# Side-chain substitutions in a nanobody against a stress-response A/B barrel protein

The target was a stress-response A/B barrel domain-containing protein from Nocardiaceae.

Target sequence: MAIGHVVIFTFTPNLPAETLTALAESLDALSAATAGIESYRHGPDVRVRPGNADYAVSAVFTDHDALTAYMTSPEHQRIITELIVPHLRDKSSVQFPVSSH

Starting nanobody, numbered sequentially along the chain: EVQLVESGGGLVQPGGSLRLSCAASGFLFRLFTMSWVRQAPGKGLEWIGRISDEGNTYYNPSLKSLVTISRDNSKNTLYLQMNSLRAEDTATYYCARGLPLIDLPDLPGLRPLDYWGQGTTVTVSS

All structures and outcomes below were computed predictions, and none was confirmed by experiment.

## Round 1: F32L

F32L, in the nanobody's CDR1, was predicted to weaken binding. F32 had rested against target V85, but the leucine variant could not be placed confidently on the target, leaving the cause unclear. The starting sequence remained the working design.

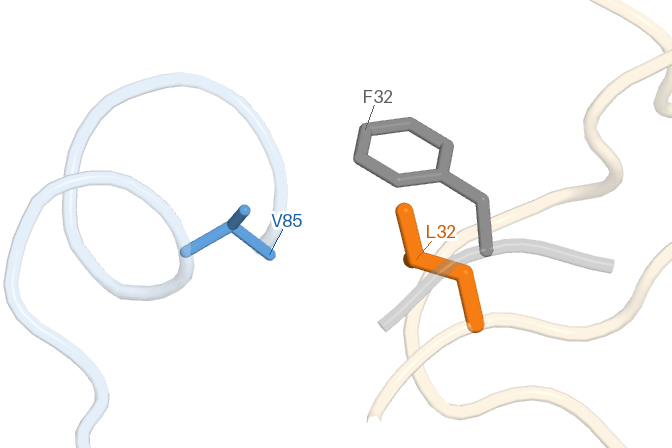
F32L beside target V85, with the old side chain in gray, the new one in orange and target residues in blue. Here and below, any dashes link polar atoms that lie close in one sampled model; the discussion ignores those that don't recur across predictions.

## Round 2: L101Y

With L101Y in CDR3, predicted engagement with the target likely faded. L101 had packed against target I80, L88 and K91, and the variant gave no reliable pose. A larger ring with a polar hydroxyl may have suited this mostly nonpolar site poorly, and leucine stayed.

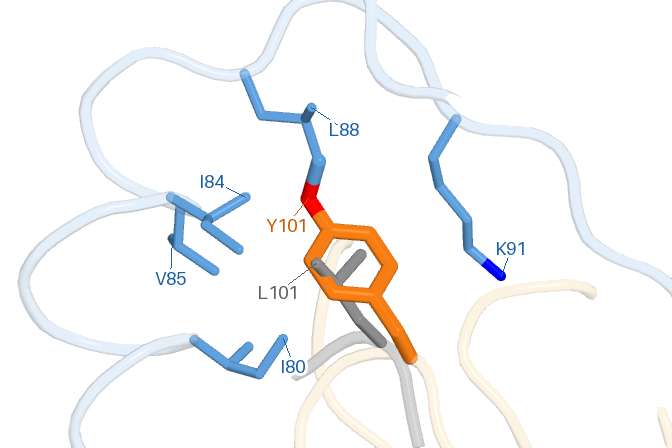
L101Y with target I80, I84, V85, L88 and K91.

## Round 3: L104I

The L104I variant, altered in CDR3, probably bound worse, according to the prediction. L104 had lain against target M71. No trustworthy pose emerged with isoleucine, but since the two residues are isomers, side-chain shape plausibly mattered. The substitution was dropped.

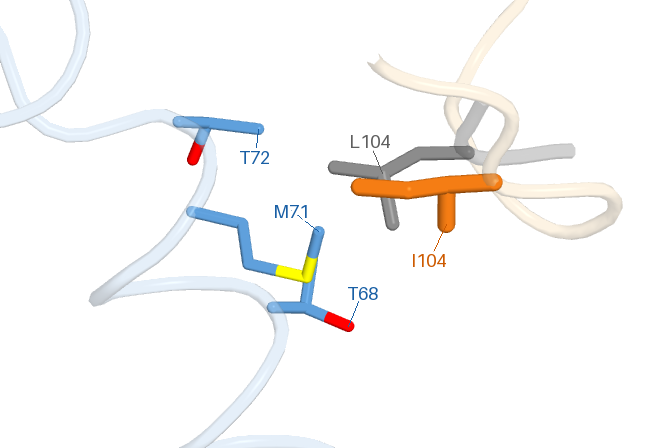
L104I near target T68, M71 and T72.

## Round 4: L99Y

The computed effect of L99Y on binding was about neutral. In CDR3, L99 had packed against target Q77. Tyrosine kept that contact, reached target T72 and formed a hydrogen bond to its backbone. These additions brought no evident advantage, so the working design kept leucine.

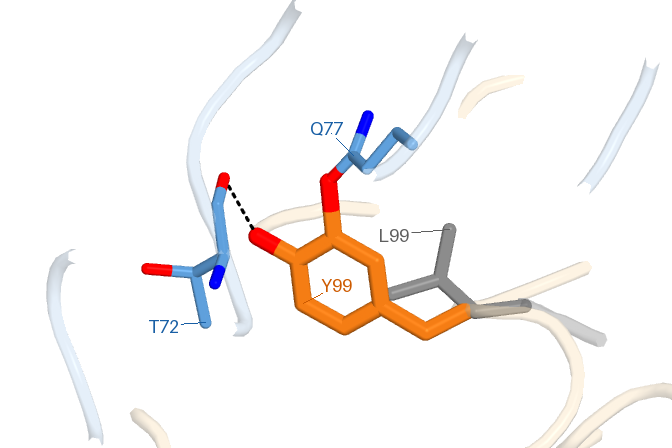
L99Y with target T72 and Q77.

## Round 5: P112F

Against the target, the P112F variant was predicted to perform better than the working design. The CDR3 proline had made no stable contact, whereas phenylalanine packed against target T72. Elsewhere, binder L28 gained a contact with target V85 and binder P100 lost one. The benefit may have come from the ring covering threonine's methyl group, from these wider shifts, or from both. P112F was carried forward.

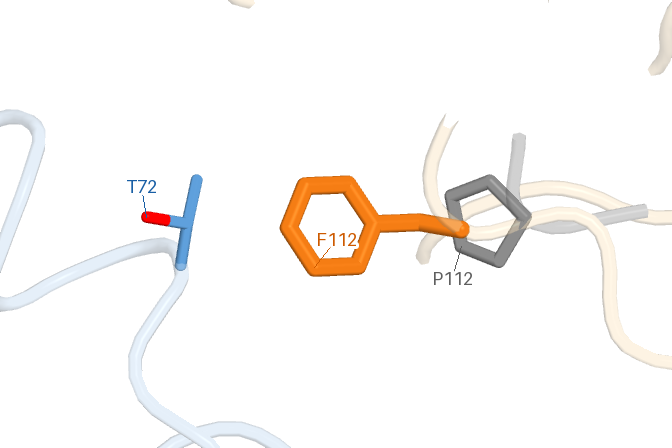
P112F beside target T72.

## Round 6: L31F

The prediction flagged L31F, in CDR1, as a possible affinity gain. Both side chains sat against target V85 and L88, and the broader phenylalanine may have covered this hydrophobic patch more fully. Binder P100 also picked up a contact with target Q77. L31F joined the working design.

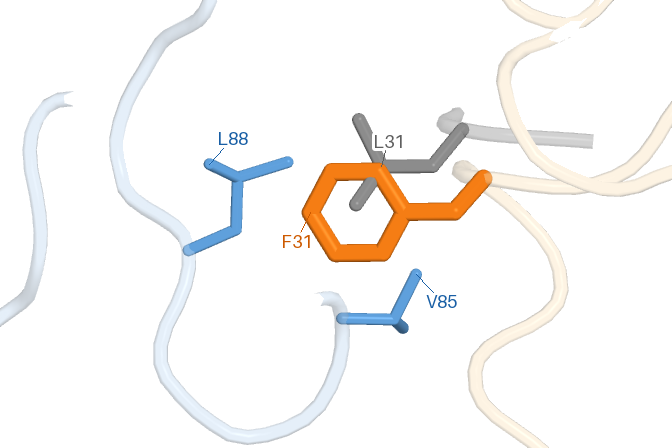
L31F with target V85 and L88.

## Round 7: R30I

What R30I did to modelled binding was weaken it. In CDR1, R30 had only grazed target L88 and R89, although in the starting model it had hydrogen-bonded to the R89 backbone. Isoleucine held no lasting contact. Binder E54, in CDR2, also lost its salt bridge to target K91, and binder P100 lost its contact with target Q77. The long, polar arginine may have steadied this part of the interface, and it was retained.

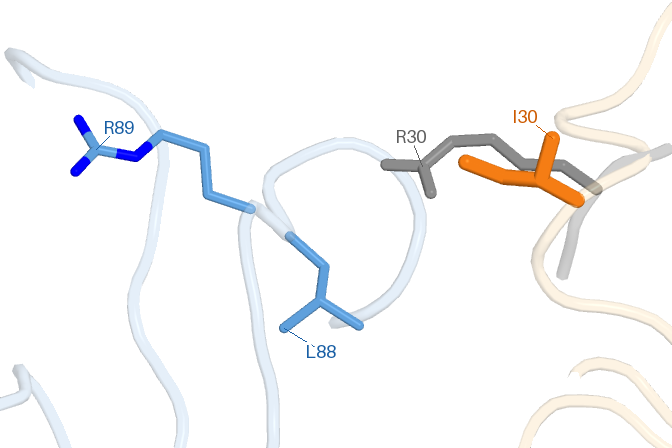
R30I near target L88 and R89.

## Round 8: R111M

The R111M variant's predicted engagement with the target likely remained steady. Neither arginine nor methionine made a persistent contact from this CDR3 position. Binder P100 again lost its packing against target Q77, which suggested that this contact mattered little. The working design was unchanged.

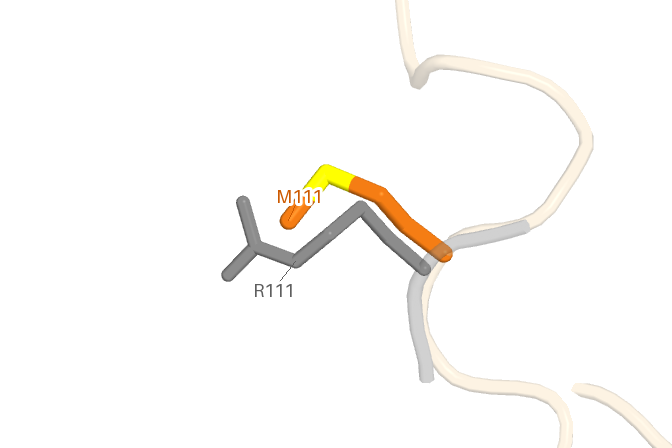
R111M, with no target residue close enough to be drawn.

## Round 9: F32S

As modelled, the F32S variant probably bound about as well as the working design. By now F32 had no steady hold on the target, and serine made none either; only the contact between binder P100 and target Q77 disappeared. The contrast with F32L may have reflected the changed background, since F32 had still touched target V85 in round 1. F32S was not adopted.

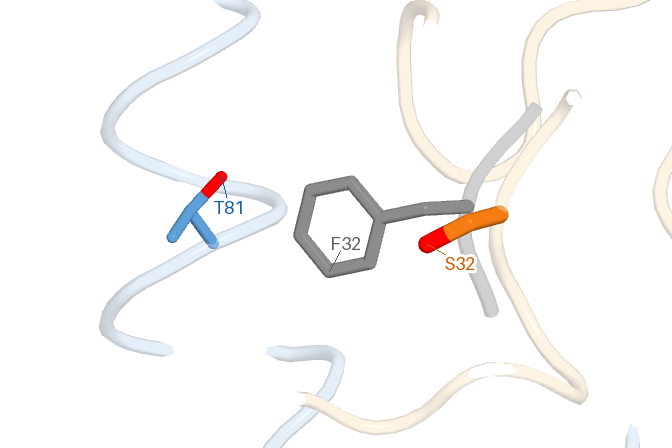
F32S near target T81.

## Round 10: L99Y

The computed effect of L99Y, now made on the L31F/P112F background, was detrimental. Tyrosine again added target T72 to leucine's contact with Q77, but without the earlier hydrogen bond, and binder P100 lost its packing on Q77. With binder F112 already against T72, a second ring there may have been crowded. L99 stayed.

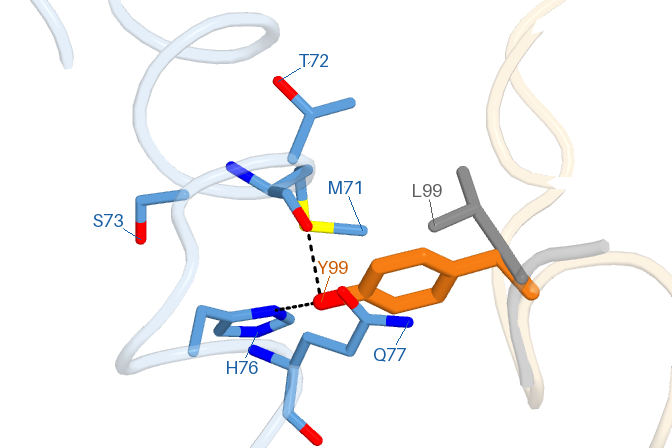
L99Y with target M71, T72, S73, H76 and Q77.

## Round 11: L28V

In the prediction, the L28V variant outperformed the working design. Leucine and valine both packed against target V85 from CDR1, so the contacts did not explain the gain, though the shorter side chain may have fitted more comfortably. L28V was carried forward.

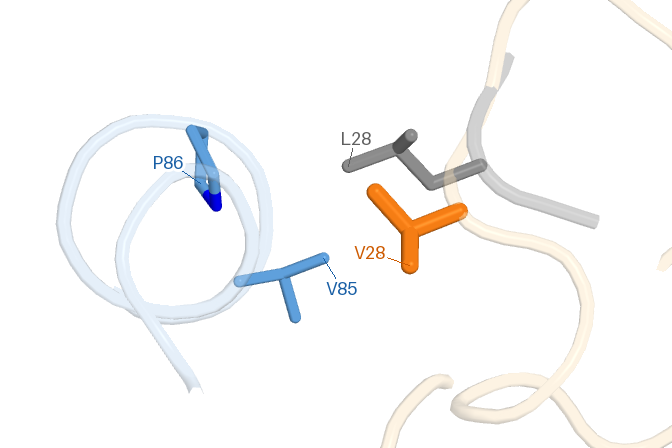
L28V beside target V85 and P86.

## Round 12: L104V

L104V was flagged as a possible loss of predicted affinity. Where leucine had packed against target M71, valine merely brushed M71 and T68. Together with L104I, this suggested that the site favored leucine's reach and shape over side chains that branch next to the backbone. L104 was kept.

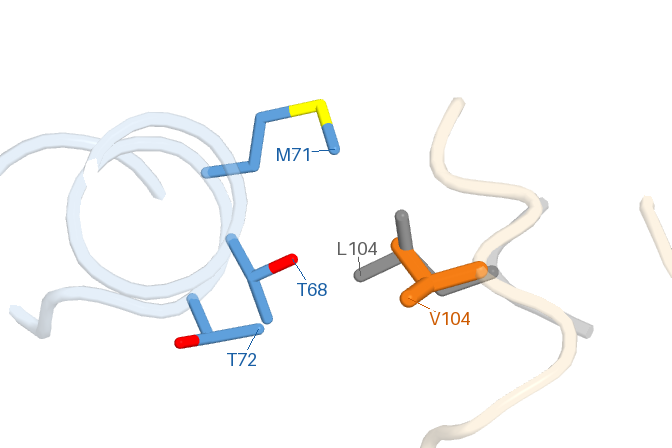
L104V near target T68, M71 and T72.

## Round 13: P100L

P100L, in CDR3, was predicted to weaken binding greatly. Proline had rested against target Q77 and I80. Leucine packed against target I80, T81 and V85, while its backbone hydrogen-bonded to Q77. Binder L104 gained a contact with target T68, but binder R30 lost its hydrogen bond to the target R89 backbone, and binder L101 lost contact with V85. The extra bulk may have pushed against the target helix and displaced other binder residues. The substitution was rejected.

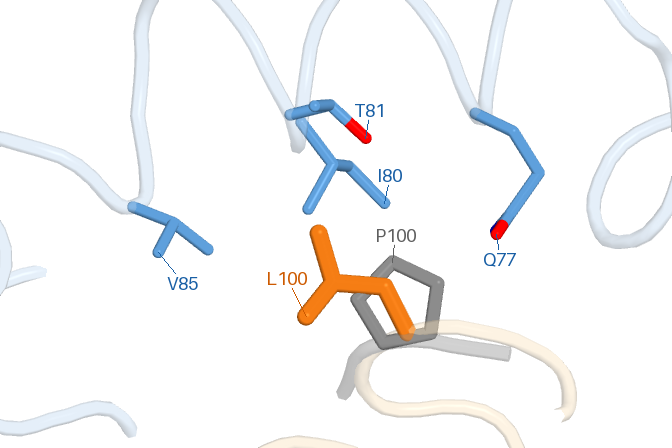
P100L with target Q77, I80, T81 and V85.

## Round 14: L101W

With L101W, modelled engagement likely faded sharply. Leucine had packed against target I80, V85, L88 and K91, and its backbone had hydrogen-bonded to K91. Tryptophan reached target F9 and I84 but gave up V85 and the hydrogen bond, while binder L99 gained a contact with target T72. As with tyrosine, a large aromatic seemed a poor match for this site, so L101 remained.

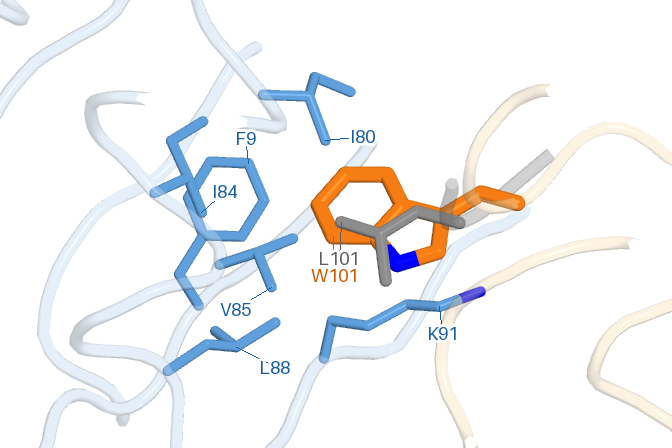
L101W among target F9, I80, I84, V85, L88 and K91.

## Round 15: P100A

The P100A variant probably bound better, by the prediction. Alanine gave up proline's packing against target Q77 and I80 and made a backbone hydrogen bond to Q77. Unlike proline, alanine has a backbone NH available as a donor. Leucine had also bonded to Q77 yet fared far worse, so the bond apparently helped only with a small side chain. P100A entered the working design.

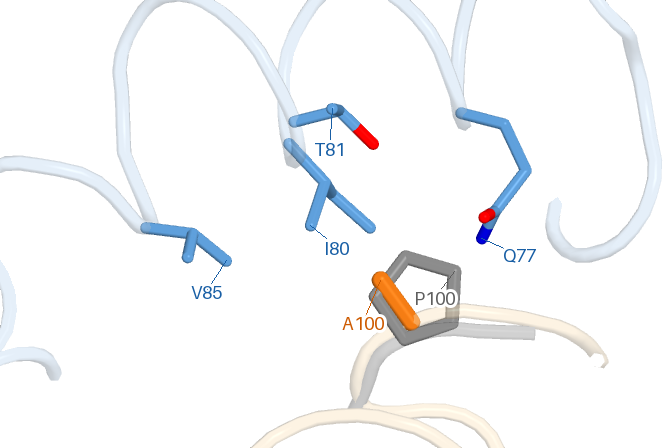
P100A with target Q77, I80, T81 and V85.

## Round 16: A100Y

The predicted effect of A100Y on binding was strongly detrimental. Alanine's backbone had bonded to target Q77, whereas the tyrosine variant yielded no dependable pose to inspect. The result was consistent with the limited room inferred from P100L, and alanine stayed.

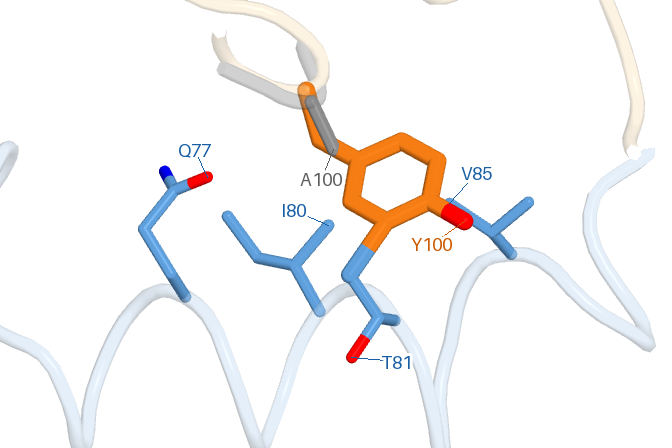
A100Y with target Q77, I80, T81 and V85.

## The final design and what the target wants

The best design overall was L28V/L31F/P100A/P112F, which had a confidently modelled interface and was predicted to bind far better than the start.

Final sequence: EVQLVESGGGLVQPGGSLRLSCAASGFVFRFFTMSWVRQAPGKGLEWIGRISDEGNTYYNPSLKSLVTISRDNSKNTLYLQMNSLRAEDTATYYCARGLALIDLPDLPGLRFLDYWGQGTTVTVSS

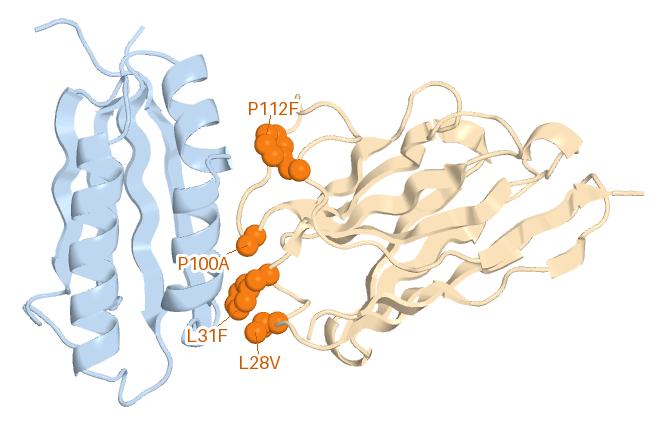
The whole final complex, with the target in pale blue, the binder in pale orange and the side chains that differ from the start as orange spheres.

The predictions favored a largely hydrophobic binder surface fitted to the target's helical residues and the adjoining loop and strand. In CDR3, they preferred leucine at 101 against target I80, V85, L88 and K91, next to a small residue at 100 whose backbone could bond to target Q77. Binder L99 also lay against Q77, while binder I102 and L104 covered target M71, and binder L107 and the aromatic F112 covered target T72.

In CDR1, they favored a compact valine at 28 against target V85 and phenylalanine at 31 across target V85 and L88. Polar contacts completed the interface, from binder R30 to the target R89 backbone and from binder E54 to target K91.

The predictions disfavored bulk at binder position 100, large aromatics at 101, β-branched residues at 104, isoleucine at 30 and, once F31 and F112 were present, tyrosine at 99. Position 111 tolerated methionine, while results at 32 were mixed. Overall, a side chain's fit to its site appeared to matter more than how many target residues it touched.